The surface covered by this binder was a helix and the strands and loops beside it, a patchwork of hydrophobic, small polar and acidic side chains. It belonged to a pyridoxamine 5'-phosphate oxidase family protein from Haloarculaceae, and the binder, a 93-residue minibinder, laid its strands across it. All structures and binding outcomes here were computed predictions, and none was measured in the laboratory.

Target sequence: MRELSDEAVVEILTENGIGVLALSSPTGNPYPIPVAFGYDPASDSLAFHLSESDGSRKHRALRADANVGFTVYEETEPRSVWRSVIVTGTLVETTYSDVEPALASLASNTQFAPNPVSWDDTSTTTPYELRIDDWSGREFRVG

Starting binder: GLYRSYVIIANLTRQRLVSYRPFYYDVDSVAEATRRAADDGVRELRELKGIKRYSYVGEPKTRTYNGVVYYAFDIRDQNGTEYLIIIATKRIN

Folding the sequences together gives this model.
């Protein structure tokens, strides 16, 4: 297993659209949720569409602690090479204008969000940005 | 060729998602697919929100990355509500 360059991390974030957010639970247990995401390397912006409901477990977790982990993995060569990225930082609600390029990347890289996109004007789905504190990439090769 | 255009529509006044879905086009260029997706996105938005009149706001933005053409623009409806339409178009065959 080897560490990936920042360039390789950027490639993985730019070319994938599904990952897992790791949230703190009010009870202390980790709360991982699959999410659609987009990354724009020009603005270094990592963005998500998340439902914002006062009663949701995700919303309560973020109110208690906005520090999150985020991971993406891919099978780069079937059965022989896997690559992954781990990002840590603070997840904050933002505006569509602030993260438009990252959301455009999200649109291109995923056909499906873990929460299906079928909304009306009263939808609680809003944009979030992960303010990146640190990242790392790893490659695992068999053979 | 066959193109897929993902279209995100957001209400900028309320900062809420309106729709997020693909459209598919068998056309001669990514530019034509993008133009059709913009027309279809606006049409869908108008049907969903009962928009009778609208105008474009500001300049559209476009960029290309890894064979995907991104295109984004704003409209304002008769009530002053602003929407952002984001389109990502890729050839898929």
């Amino acid at each position: 297993m080897r560490e990936l360059s920042d360039e390789a991390v950027v490639e993985i974030l730019t070319e994938n659209g599904i990952g897992v957010l790791a949230l703190s639970s009010p009870t202390g247990n980790p709360y991982p949720i699959p999410v659609a995401f987009g990354y724009d390397p020009a603005s270094d912006s990592l963005a998500f569409h998340l439902s914002e409901s006062d009663g949701s477990r995700k919303h309560r977790a973020l109110r208690a602690d906005a520090n999150v982990g985020f991971t993406v993995y891919e099978e780069t060569e079937p059965r022989s090479v896997w690559r992954s990225v781990i990002v840590t930082g603070t997840l904050v609600e933002t505006t569509y204008s602030d993260v438009e390029p990252a959301l455009a990347s999200l649109a291109s890289n995923t056909q499906f969000a873990p929460n299906p996109v079928s909304w009306d004007d009263t939808s609680t789905t809003t944009p979030y940005e992960l303010r990146i504190d640190d990242w790392s990439g790893r490659e695992f090769r068999v053979g | 060729g066959l193109y897929r255009s993902y279209v995100i529509i957001a209400n900028l006044t309320r900062q809420r998602l309106v729709s997020y879905r693909p459209f598919y086009y068998d056309v001669d260029s990514v530019a034509e697919a993008t133009r059709r997706a913009a027309d279809d996105g606006v049409r869908e938005l108008r049907e969903l929100k009962g928009i009778k009149r609208y105008s474009y706001v500001g300049e559209p933005k476009t960029r290309t990355y890894n064979g995907v053409v991104y295109y984004a623009f704003d409209i304002r409806d008769q009530n002053g509500t602003e929407y952002l339409i984001i389109i990502a178009t890729k050839r898929i065959n």

Each round made one substitution in the parent sequence, meaning the best binder design up to that point.

## Round 1: L17V

L17V, in the binder's second strand, was predicted to weaken binding greatly. The leucine had rested against target H49 and T125, while its backbone hydrogen-bonded to target Y96 and T125. With valine, the binder could not be placed reliably. Perhaps the shorter side chain failed to fill the space that leucine had occupied.

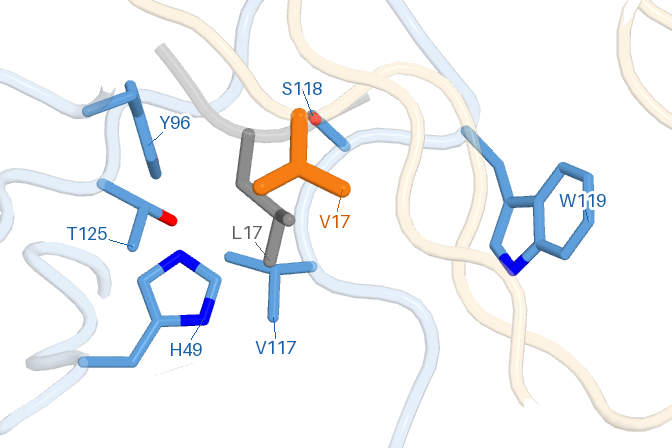
L17V near target H49, Y96 and T125, with the old side chain in gray, the new one in orange and target residues in blue. In every panel, a dashed line is a polar contact in that particular model; the description keeps to bonds found in a majority of the models.

## Round 2: R4V

R4V, in the first strand, was predicted to be tolerated, with essentially no change. Valine gave up the arginine's hydrogen bond to the backbone of target S108, and a few contacts elsewhere lapsed. Binder K90 and Y6 both picked up S108, however, which may have compensated. The parent sequence stayed as it was.

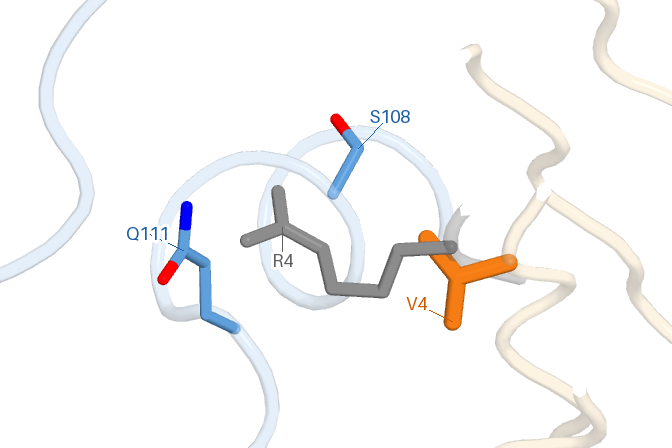
R4V beside target S108 and Q111.

## Round 3: L17E

Predicted affinity fell with L17E. No dependable model of the complex emerged to compare with leucine's packing on target H49 and T125. Glutamate is longer than valine but costly to bury, so the two results together suggested a need for both reach and hydrophobicity.

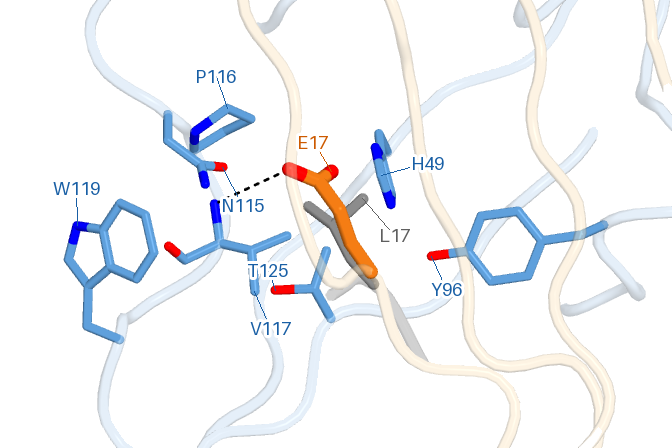
L17E among target H49, Y96, V117 and T125.

## Round 4: Y70H

With Y70H, in the fifth strand, the design was predicted to bind far better. Tyrosine had lain across A104, S105 and S108 of the target helix and hydrogen-bonded to S108. Histidine touched only A104, and binder Y6 and N66 lost hydrogen bonds too. The smaller ring may have sat more comfortably against the helix, though the contacts alone did not explain the gain. This variant became the parent sequence.

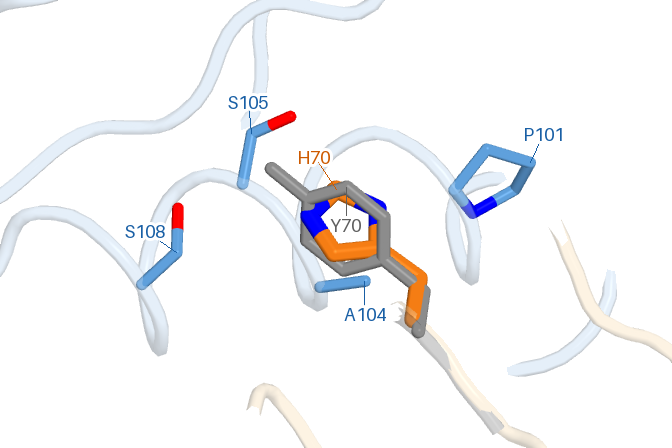
Y70H against target A104, S105 and S108.

## Round 5: Q15E

Q15E, in the second strand, was expected to reduce affinity. Like glutamine, the glutamate leaned on target T95 and made a hydrogen bond with the backbone of target Y96. With shape and contacts preserved, the likely difficulty was bringing a negative charge to an already acidic target.

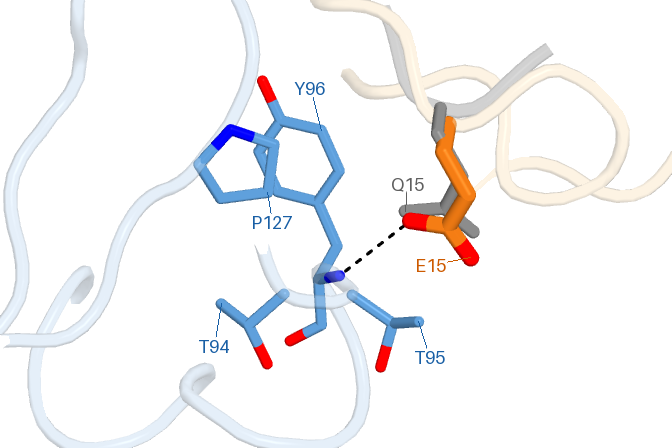
Q15E next to target T95 and Y96.

## Round 6: L12P

The loop substitution L12P was predicted to be highly damaging. Leucine had only grazed target Y96 and S97, and proline made no lasting contact. Yet binder I8 came away from target H49 and A107, and binder L17 lost its backbone pairing with target T125. Proline's rigid ring plausibly distorted the loop and shifted the strands on either side.

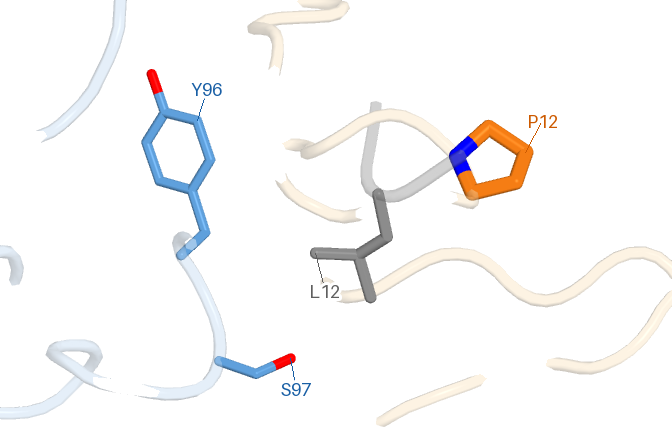
L12P near target Y96 and S97.

## Round 7: A72R

The design carrying A72R, in the fifth strand, was predicted to bind worse. Arginine lay against target E100, as alanine had, without forming a salt bridge. Binder L12 gained contact with target Y96, but binder R4, L17 and L84 lost theirs with target S108, H49 and E100, respectively. The extra bulk may have nudged the sheet out of position.

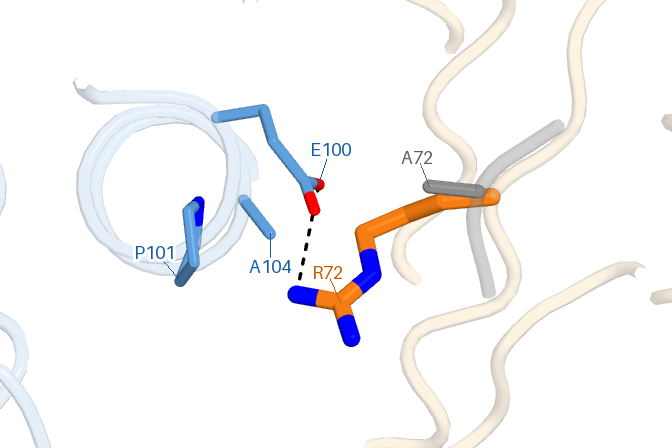
A72R beside target E100, P101 and A104.

## Round 8: L84F

Predicted affinity fell sharply with L84F, in the sixth strand. Both side chains sat against target Y96 and E100, so the contacts offered no explanation. One possibility was that a flat, rigid ring suited this space less well than a branched aliphatic chain.

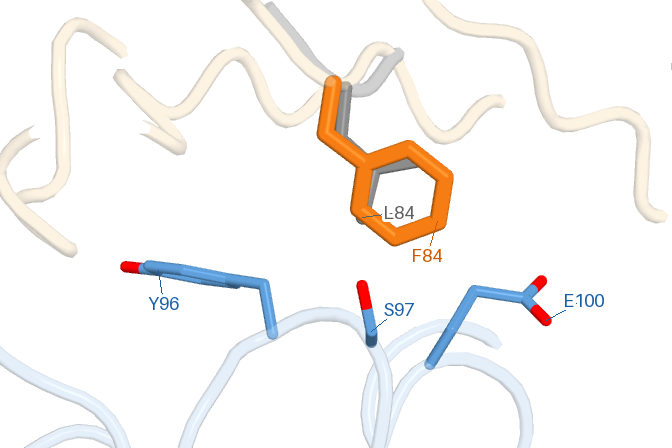
L84F against target Y96, S97 and E100.

## Round 9: R63Y

R63Y, in the fourth strand, was expected to reduce affinity substantially. In the parent sequence, this arginine formed a salt bridge with target D40. Tyrosine settled on target P101 instead, and binder R4 lost its hydrogen bond to target S108. The new packing was apparently a poor exchange for the charge pair.

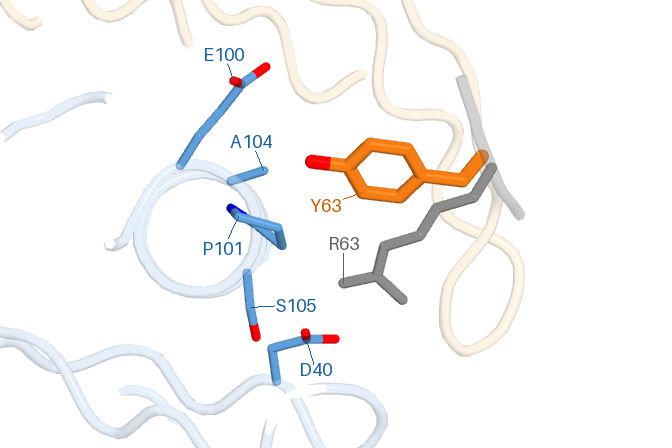
R63Y near target D40 and P101.

## Round 10: R16I

R16I, in the second strand, was predicted to weaken binding. Arginine had stretched along target T124 and T126, whereas isoleucine merely brushed target Y96, T125 and T126. A long, flexible side chain seemed better able to follow this threonine-rich surface, even without a charged partner.

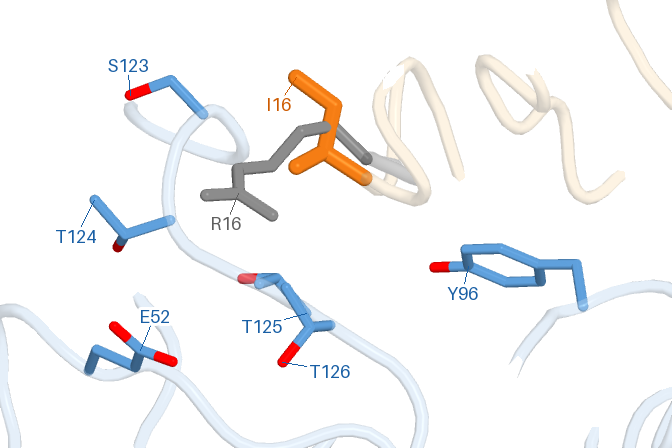
R16I alongside target T124, T125 and T126.

## Round 11: A88W

A88W, in the sixth strand, was predicted to be severely damaging. Alanine's methyl group had nestled against A107 and S108 of the target helix. With tryptophan, the binder's position became uncertain, most likely because so large a ring had no room where sheet and helix met.

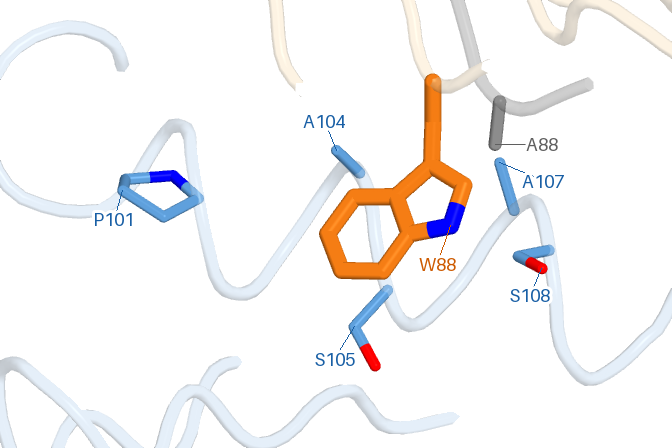
A88W facing target A104, A107 and S108.

## Round 12: R63A

With R63A, predicted affinity dropped steeply. Alanine lost the salt bridge to target D40 and found no stable contact in its place. Since a large neutral residue and a small one had both fared badly here, the missing charge pair was the simplest shared explanation.

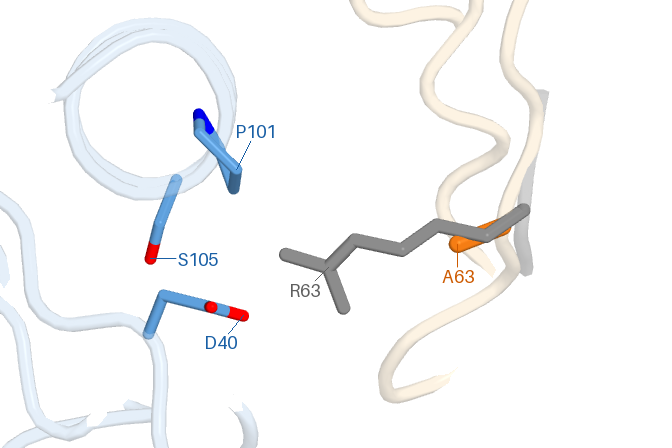
R63A near target D40, P101 and S105.

## Round 13: Q15V

The Q15V variant was predicted to bind much worse. Glutamine had engaged target T95 and the backbone of Y96, but valine yielded no trustworthy arrangement of the complex. Its short, nonpolar side chain cannot form hydrogen bonds, which may have accounted for the loss.

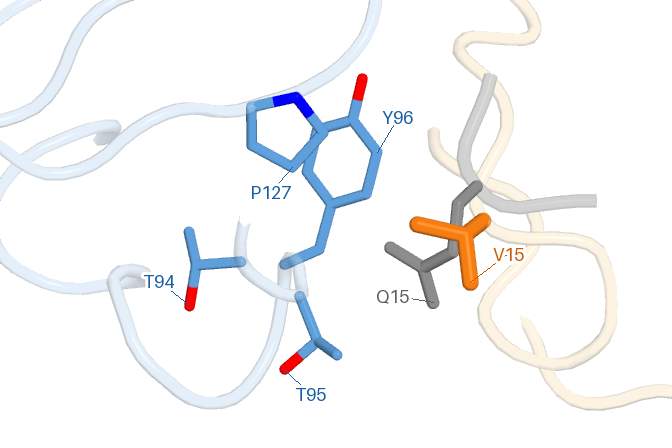
Q15V beside target T94, T95 and Y96.

## Round 14: Q15H

Q15H was predicted to weaken binding markedly. Histidine left glutamine's partners, target T95 and Y96, to hydrogen-bond with target E93 and rest on T126 and P127. Meanwhile binder R16 lost target T126, and binder L17 lost target H49. Taken together, the variants at this position suggested that it needed glutamine's particular combination of length and a neutral amide.

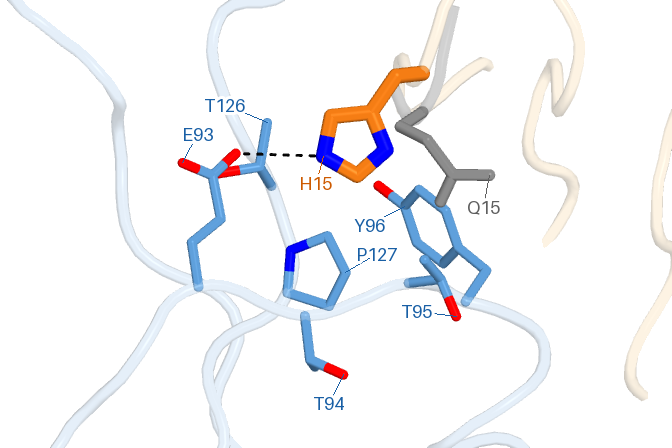
Q15H among target E93, Y96, T126 and P127.

## Round 15: K49E

K49E, in the binder's helix, was expected to lower affinity. Lysine had only skimmed target W119, and glutamate held no consistent contact. Farther away, binder I8 and R16 lost packing, and binder L17 lost its backbone pairing with target T125. Repulsion from nearby target D120 and D121 may have disturbed this side of the interface.

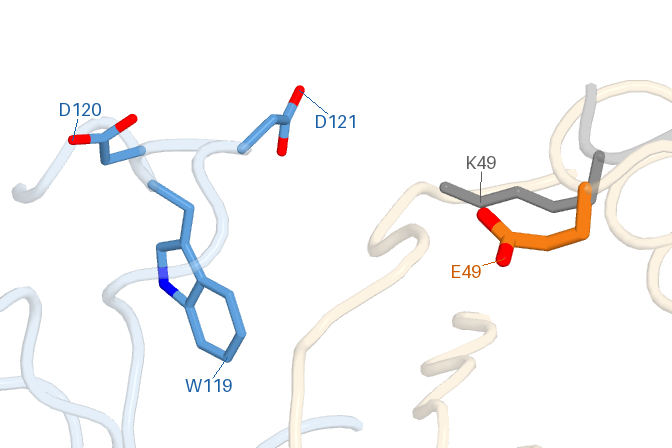
K49E near target W119, D120 and D121.

## Round 16: K61R

Predicted affinity rose with K61R, in the fourth strand. Lysine had scarcely reached target E100, whereas arginine formed a salt bridge with it, probably helped by its longer reach and broad guanidinium group. Binder D74 also came close to E100, a meeting of like charges that the new bridge apparently outweighed. The substitution was kept.

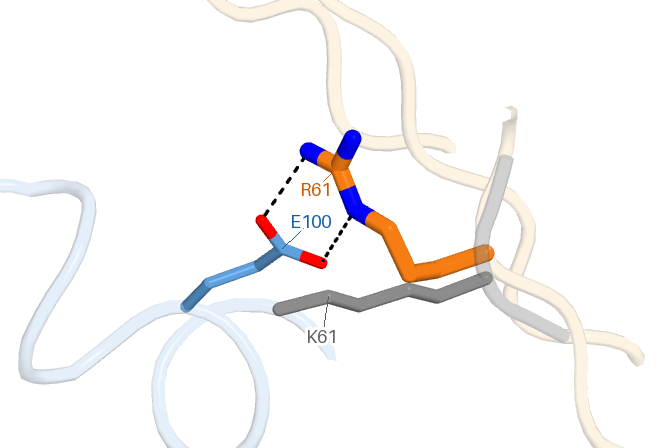
K61R beside target E100.

## What the predictions favored

The best design combined Y70H and K61R. It was predicted to bind far better than the starting binder, and its interface was modelled with confidence.

Final sequence: GLYRSYVIIANLTRQRLVSYRPFYYDVDSVAEATRRAADDGVRELRELKGIKRYSYVGEPRTRTYNGVVHYAFDIRDQNGTEYLIIIATKRIN

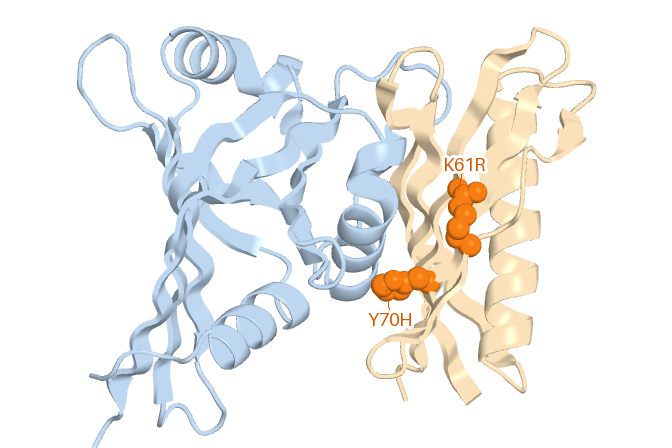
The final complex, with the target in pale blue, the binder in pale orange and the side chains from Y70H and K61R as orange spheres.

Against the target helix, the predictions favored compact binder side chains: alanine at 72 and 88, leucine over phenylalanine at 84, and histidine over tyrosine at 70. In the final model, that histidine touched target A104 and hydrogen-bonded to target S108. They also favored arginines at binder positions 61 and 63, where the charges could pair with target E100 and D40.

Along the binder's second strand, the preference was for a neutral amide at 15 to meet the backbone of target Y96, a long side chain at 16 to lie along the threonines, and leucine at 17 against target H49 and T125. Binder position 4 could spare its arginine. The changes to avoid, by these predictions, were extra bulk facing the target helix, loss of the positive charge at 63, glutamate at 15, 17 or 49, beta-branched residues at 15 to 17, and proline in the loop at 12.